# Changing a nanobody's interface with a UPF0102 protein

A tryptophan on one of the target's helices is the most distinctive residue of this site, which also takes in a neighbouring β-strand. The target is the UPF0102 protein DDW65_07900 from a Bacillota bacterium, and the binder is a nanobody.

Target sequence: MNLSKNIKMNSLSNKKDLGDWGENIAAEFLKKQGYLVIDRKFSCPYGEIDLIAREGPIWCFVEVKTRNSSSFGYGYQGVTRLKQKHIIKVAQYYLNQAALYDAPARFDIVSIDLVSTADYKISLIRNAFYMS

Starting nanobody: QVQLQESGGGLVQAGGSLRLSCAASGTTDSILAMGWYRQAPGKEREFVAAIYSGGITTYADSVKGRFTISRDNAKNTVYLQMNSLKPEDTAVYYCAVLLFNESTNRLRTYWGQGTQVTVSS

Co-folded model of the target and the binder:
């Protein structure tokens, strides 16, 4: 007999825990998509990247977006032009530091979107933006 | 239907230990994460610990170093070893399971009934 009751979806809505939750879920999802996850929460003077991974020979710099909203019209939102510039600088820093001067690189997004109470859709957007 | 069987709660003196168990059955979806939340009287439910299918573990700051989460994949069972218990750990502890449907890319959270942990001073 399953007597699960009193479900209030705030249990995963603590702002700090939700952030870590989303990145951990995204990492597990990427592994199921055939990615090799290399680094998490990489920081440098230009900013941060949530996940760094490989899909075959390609170095993927991955931003995780979690949407836990009841607002109408809330949906996938791209990374702003300013945020894109910062992510690109962080990726260049990472590749240079690792001596990966000619490695193919790509910028991906993992989106985790609330669909209904306790139900989320996870999506991978490859090539979400480019280096120029 | 997903069923969660929790056990291991009870009454213990401060400084003591308890081990909680939660076994998941009745699903063919992937178990992406298993974890524990707790709710003390008059307070909101709060995160305690989680373990992900790839082995990543996370803990609330208030339990770090005292609690250890682990799992047995063959039994789809998560364990919470709770050491150095304090009166402020008194709460109902809820097992939570995050299922992933690979066909739809849907994630869904299921909750256990809860087990009482009481730590006396």
């Amino acid at each position: 007999m399953n007597l699960s009751k009193n479900i209030k979806m705030n249990s995963l809505s603590n702002k700090k825990d939700l952030g870590d939750w989303g990145e951990n879920i995204a990492a597990e999802f990427l592994k199921k998509q055939g990615y090799l996850v290399i680094d998490r929460k990489f920081s440098c003077p230009y900013g941060e990247i949530d996940l760094i991974a490989r899909e075959g020979p390609i170095w993927c710099f991955v931003e995780v977006k979690t949407r836990n909203s009841s607002s109408f019209g809330y949906g996938y939102q791209g990374v702003t032009r300013l945020k894109q510039k910062h992510i690109i600088k962080v990726a260049q820093y990472y590749l240079n530091q690792a001596a990966l001067y000619d490695a193919p690189a790509r910028f991906d997004i993992v989106s985790i979107d609330l669909v209904s109470t306790a139900d989320y859709k996870i999506s991978l957007i490859r090539n979400a933006f480019y280096m120029s | 239907q997903v069923q969660l069987q929790e056990s291991g709660g009870g009454l213990v003196q401060a400084g003591g230990s308890l081990r909680l168990s939660c076994a998941a059955s009745g699903t063919t979806d992937s178990i992406l994460a298993m974890g524990w939340y707790r709710q003390a009287p008059g307070k909101e439910r709060e995160f305690v610990a989680a373990i992900y299918s790839g082995g990543i573990t996370t803990y609330a700051d208030s339990v770090k170093g005292r609690f250890t989460i682990s799992r047995d994949n063959a039994k789809n069972t998560v364990y919470l070893q709770m050491n150095s218990l304090k009166p402020e750990d008194t709460a109902v502890y809820y097992c939570a399971v995050l299922l992933f449907n690979e066909s739809t890319n849907r994630l869904r959270t299921y909750w256990g009934q809860g087990t009482q942990v009481t730590v006396s001073s």

Numbering is sequential along each chain and follows no antibody scheme. All structures and outcomes here come from computational prediction, and none from an assay.

At the start, the binder's CDR1 and CDR2 loops face the target helix bearing Trp21, Glu28 and Lys32. CDR3 also touches this helix and pairs its backbone with target Ala118, Tyr120 and Ile122. Each variant is made from and compared with the template, the best design so far.

## p.Arg108Ile

Arg108 in CDR3 only grazes target Ala118 and Asp119. Replacing it with isoleucine is predicted to be neutral, and the template stays. Isoleucine makes the same faint contacts, suggesting that the charge contributes little here.

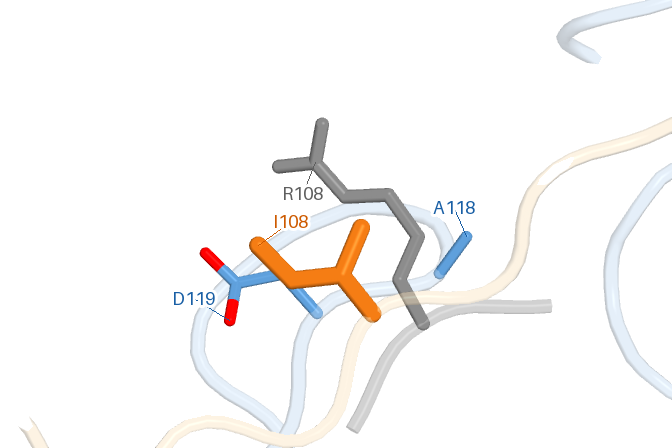
The p.Arg108Ile change beside target Ala118 and Asp119, with the old side chain gray, the new one orange and target residues blue. Dashes in these pictures mark polar contacts in a single prediction; the description keeps to bonds found in a majority of the models.

## p.Thr109Tyr

Thr109 in CDR3 forms a backbone hydrogen bond with target Ala118. With tyrosine here, the variant is predicted to bind better and becomes the template.

Tyr109 keeps the backbone bond, lies against target Trp21 and Tyr120, and hydrogen-bonds to Trp21. Its ring probably covers aromatic surface beyond threonine's reach. The pose also shifts: binder Ser30 gains a hydrogen bond to target Lys32, while binder Asn105 loses its packing against target Ile122.

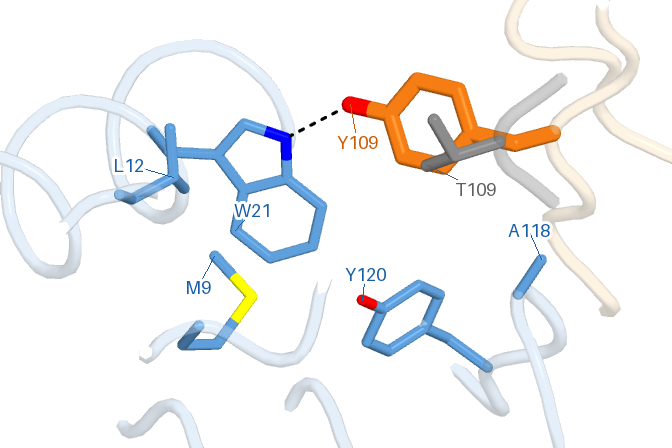
The p.Thr109Tyr change with target residues including Trp21, Ala118 and Tyr120.

## p.Ser53His

Ser53 in CDR2 hydrogen-bonds to target Glu28. Histidine is predicted to bind about as well and is not adopted. It only brushes Glu28, so the serine bond may be dispensable, although new contacts elsewhere, including a salt bridge from binder Arg108 to target Asp119, could compensate.

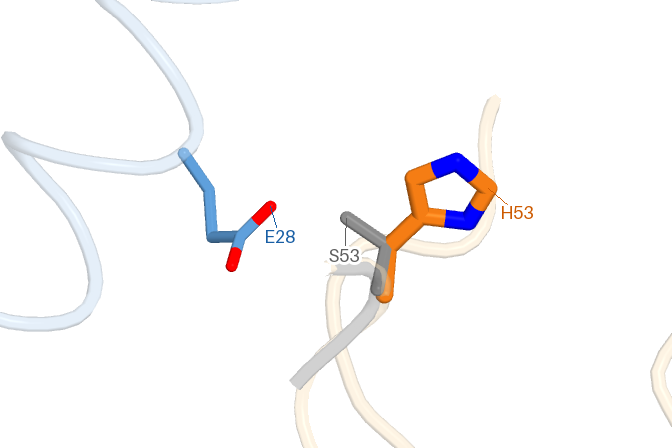
The p.Ser53His change beside target Glu28.

## p.Ser53Ala + p.Ser103Arg

Alanine removes the Ser53 hydroxyl that bonds to target Glu28, while arginine replaces Ser103, a CDR3 residue with no lasting target contact. The pair is predicted to be beneficial, and both changes enter the template.

Ala53 touches Glu28 lightly, and Arg103 finds no steady partner. Elsewhere, binder Phe47, Asn105 and Trp111 gain packing against target Ser11, Ile122 and Met9, respectively. A small adjustment in fit may be responsible, but neither change can be credited alone.

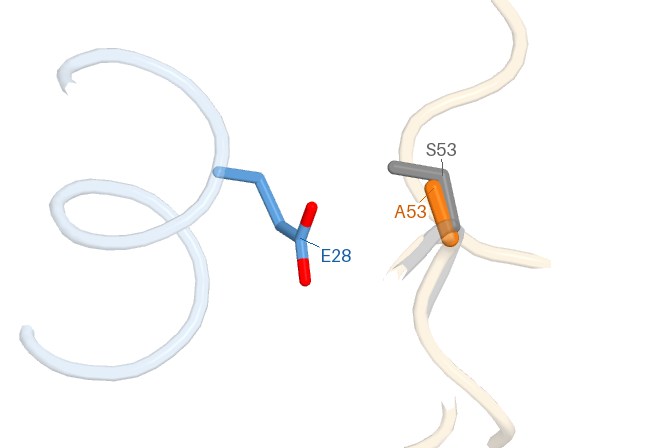
The p.Ser53Ala change beside target Glu28.

## p.Leu107Ser

Leu107 in CDR3 nestles against target Ile25, Tyr120 and Ile122, and its backbone bonds to that of Tyr120. The serine variant is predicted to bind far worse and is discarded. It cannot be placed reliably on the target, so its contacts are unknown. A small polar side chain probably leaves this hydrophobic patch unfilled.

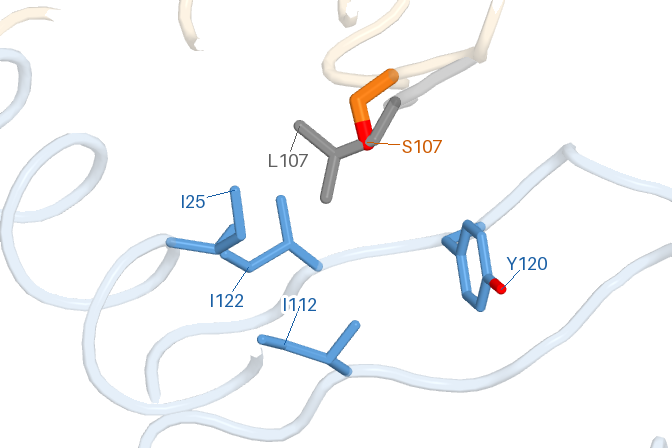
The p.Leu107Ser change laid onto the template's pose, with target Ile25, Ile112, Tyr120 and Ile122.

## p.Ser30Ile + p.Glu102Ser

Ser30 in CDR1 rests against target Lys32 and hydrogen-bonds to it, while Glu102 in CDR3 grazes the same lysine. Changing them to isoleucine and serine is predicted to be strongly deleterious, so the template stands.

Ile30 still touches Lys32 but has no hydroxyl for the bond, Ser102 has no steady contact, and binder Leu32 loses its packing against the lysine. Poorer engagement of Lys32 is a plausible cause, though this variant cannot separate the changes.

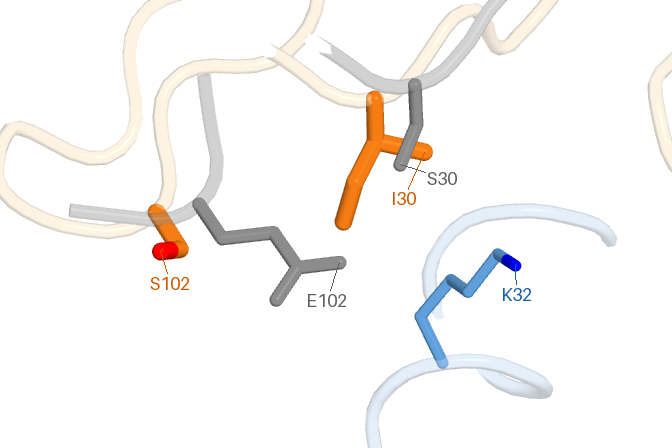
The p.Ser30Ile + p.Glu102Ser changes around target Lys32.

## p.Thr104Gln

Glutamine replaces Thr104, a CDR3 residue in slight contact with target Lys121. Predicted binding is essentially unchanged, and threonine stays. Gln104 makes no persistent contact, as suits a position at the margin of the interface.

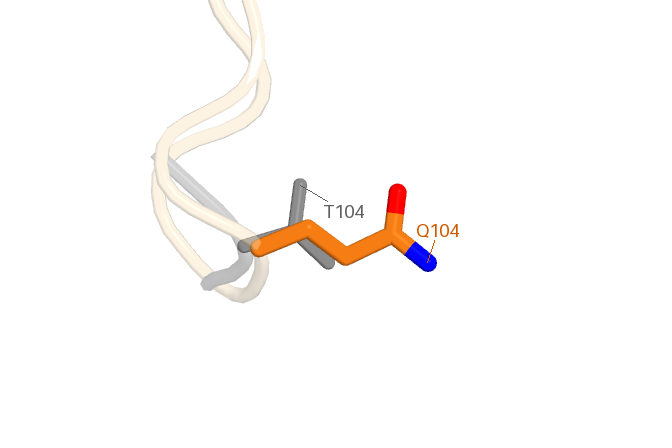
The p.Thr104Gln change, with no target residue near enough to draw.

## p.Glu102Gln

This change removes the charge of binder Glu102, which skims target Lys32, while preserving its size. It is predicted to be neutral and is not carried forward. Gln102 lightly touches target Lys32 and Gln33, so attraction between the glutamate and the lysine seems to matter little.

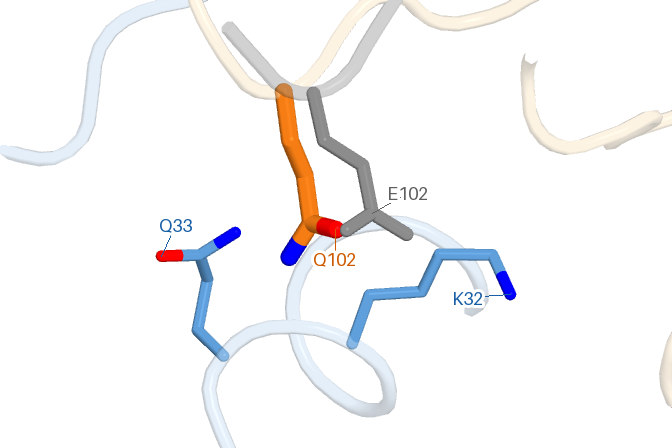
The p.Glu102Gln change near target Lys32 and Gln33.

## p.Gly54Phe

Gly54 in CDR2 hydrogen-bonds through its backbone to target Glu28. The phenylalanine variant is predicted to bind worse, and glycine is retained.

The bond survives and the ring adds packing against target Glu28 and Lys31, so the local contacts do not explain the loss. The loop may favor a backbone shape that glycine adopts more easily.

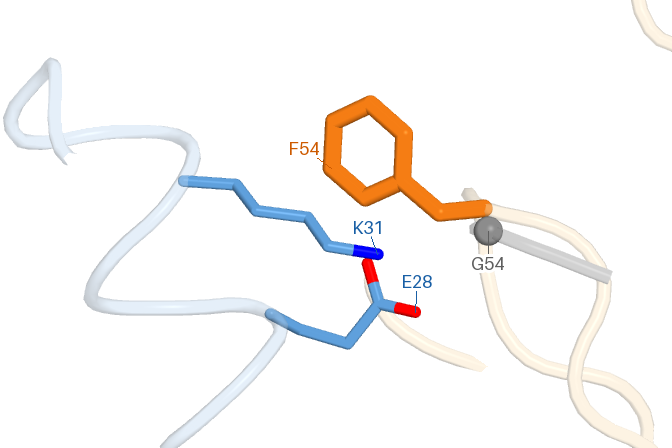
The p.Gly54Phe change beside target Glu28 and Lys31.

## p.Ala33Tyr

Ala33 in CDR1 has no steady contact with the target. A tyrosine in its place is predicted to be beneficial and joins the template.

Tyr33 reaches target Trp21. Binder Tyr52 also gains packing against that tryptophan, and binder Ala53 settles against target Glu28, although contacts with target Met9, Ser11 and Ala118 are lost. Enclosing the indole ring more fully probably outweighs those losses.

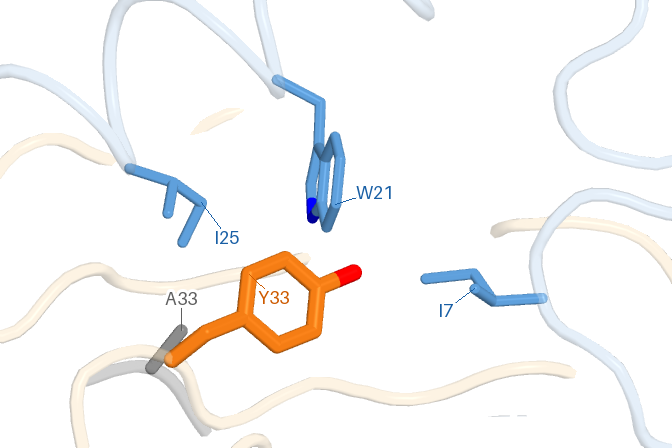
The p.Ala33Tyr change with target Ile7, Trp21 and Ile25.

## p.Tyr52Glu

Tyr52 in CDR2 lies across target Trp21, Asn24 and Ile25. With glutamate here, the nanobody is predicted to bind far worse, and the change is dropped. No dependable pose emerges. The likely cost is losing a broad ring and bringing a charge against largely nonpolar surface.

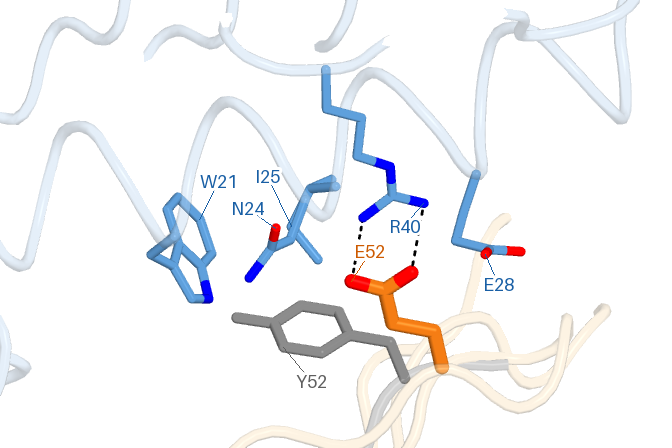
The p.Tyr52Glu change with target Trp21, Asn24, Ile25, Glu28 and Arg40.

## p.Ile56Glu

Ile56 in CDR2 leans on target Arg40. Substituting glutamate is predicted to be neutral, leaving the template as it is. Despite its opposite charge, Glu56 forms no salt bridge with the arginine and merely brushes target Asn24. The isoleucine's packing therefore seems to contribute little.

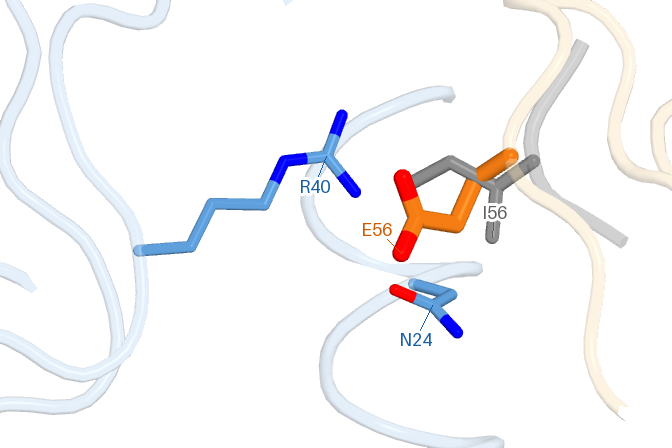
The p.Ile56Glu change near target Asn24 and Arg40.

## p.Phe100Tyr + p.Leu107Arg

In CDR3, Phe100 contacts target Phe29, Lys32 and Ile122, while Leu107 contacts target Tyr120 and Ile122. Changing them to tyrosine and arginine is predicted to be severely deleterious, and neither change is kept.

The modelled complex is too uncertain to yield contacts. Both changes add polarity to a hydrophobic region. Losing the leucine could suffice, as p.Leu107Ser suggests, but the tyrosine's effect remains unresolved.

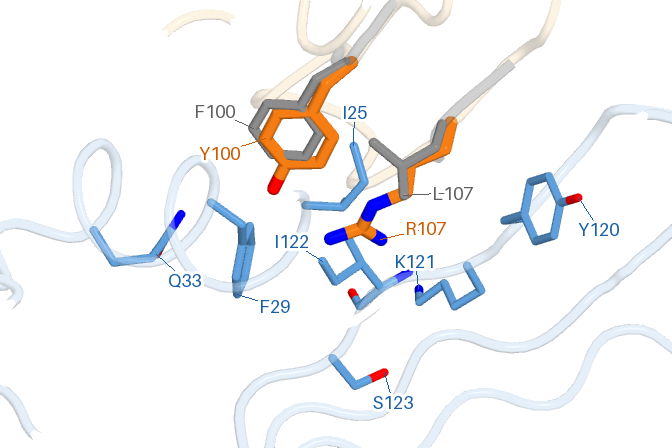
The p.Phe100Tyr + p.Leu107Arg changes laid onto the template's pose, with target residues including Ile25, Phe29, Tyr120 and Ile122.

## p.Ile56Arg + p.Tyr109Thr

Arginine replaces binder Ile56 beside target Arg40. Binder Tyr109, which touches target Ile7, Trp21, Ala118 and Tyr120, reverts to threonine. This variant is predicted to bind far worse and is set aside.

Arg56 hydrogen-bonds to target Asn24 but brings its positive charge close to Arg40. Thr109 keeps the backbone bond to Ala118 and touches target Met9, yet loses the ring's packing and the bond to Trp21. The earlier gain from tyrosine implicates the reversion, and charge repulsion may add to the cost.

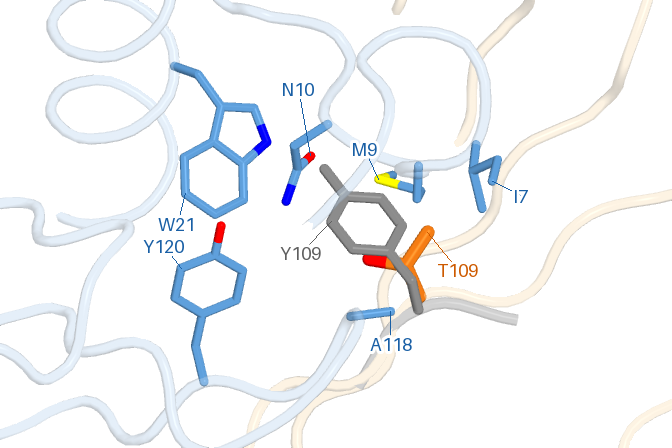
The p.Tyr109Thr change with target residues including Ile7, Met9, Trp21, Ala118 and Tyr120.

## p.Glu102Ser

Binder Glu102, still grazing target Lys32, now becomes serine on its own. The prediction is neutral, and glutamate remains in the template.

Ser102 has no steady contact, and binder Leu32 again loses its packing against Lys32. Since both effects are tolerated, p.Ser30Ile is the likelier cause of the earlier pair's decline, although the template has since gained Tyr33.

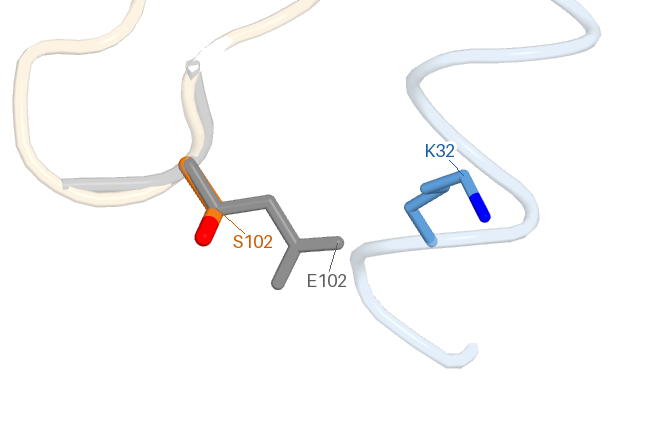
The p.Glu102Ser change near target Lys32.

## p.Ala53His

Binder Ala53 now sits against target Glu28. Histidine at this position is predicted to be deleterious, so alanine stays.

His53 makes only glancing contact with Glu28. Histidine matches serine in an earlier template but falls short of alanine here, perhaps because the methyl group permits a close fit that the larger ring cannot reproduce.

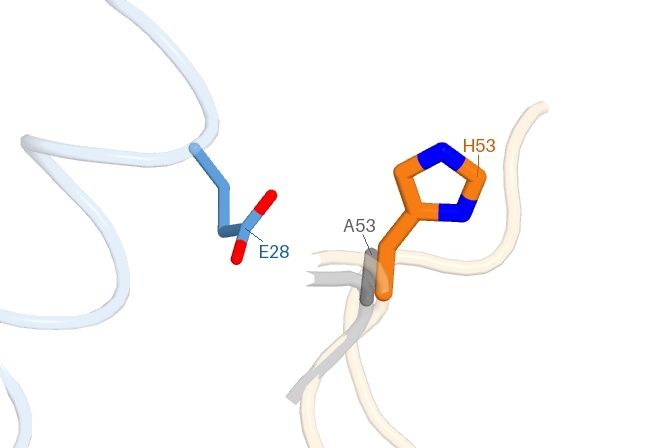
The p.Ala53His change beside target Glu28.

## p.Glu102Trp

Tryptophan replaces binder Glu102 and its faint contact with target Lys32. The variant is predicted to bind far worse and is not adopted.

Trp102 finds no stable partner, while binder Leu32, Tyr52 and Phe100 lose packing against target Glu28, Trp21 and Lys32, respectively. Because glutamine and serine are tolerated, the likely cause is bulk that disturbs how the loops sit.

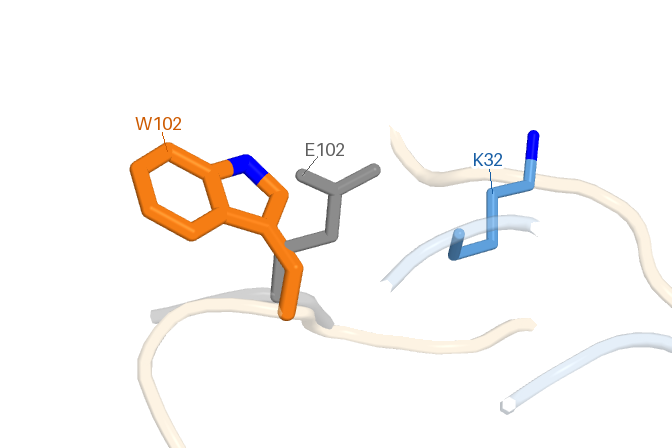
The p.Glu102Trp change near target Lys32.

## p.Ala33Tyr + p.Ser53Ala + p.Ser103Arg + p.Thr109Tyr

The best design overall combines these changes. It is predicted to bind far better than the starting nanobody, and its interface is modelled with confidence.

Final sequence: QVQLQESGGGLVQAGGSLRLSCAASGTTDSILYMGWYRQAPGKEREFVAAIYAGGITTYADSVKGRFTISRDNAKNTVYLQMNSLKPEDTAVYYCAVLLFNERTNRLRYYWGQGTQVTVSS

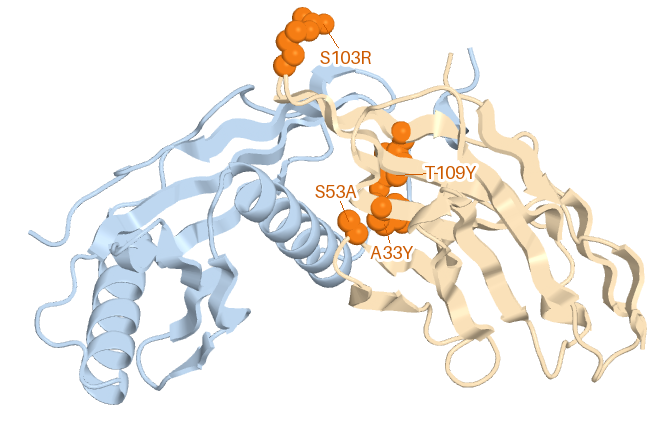
The final complex, with the target pale blue, the binder pale orange and side chains that differ from the start as orange spheres.

## What this target wants from a binder

The predictions favor aromatic side chains around target Trp21, supplied by binder Tyr33, Tyr52 and Tyr109 alongside Leu98. They also favor a CDR3 whose backbone pairs with the target at binder positions 105, 107 and 109, with hydrophobic Leu107 against target Tyr120 and Ile122. Binder Phe100 extends this packing, and binder Arg106 and Arg108 form salt bridges with target Asp119. However, Phe100 and Arg106 are not tested alone, and Arg108 is replaceable in the starting design.

Near target Glu28 and Lys32, small binder residues fare best: a hydrogen-bonding serine at 30, alanine at 53 and glycine at 54. Binder positions 56, 102 and 104 accept some polar replacements without predicted gain.

The predictions argue against a charge at binder position 52, a small polar residue at 107 and large rings at 54 or 102. Arginine at 56 or 107 and isoleucine at 30 also look unfavorable, though that evidence comes from paired changes.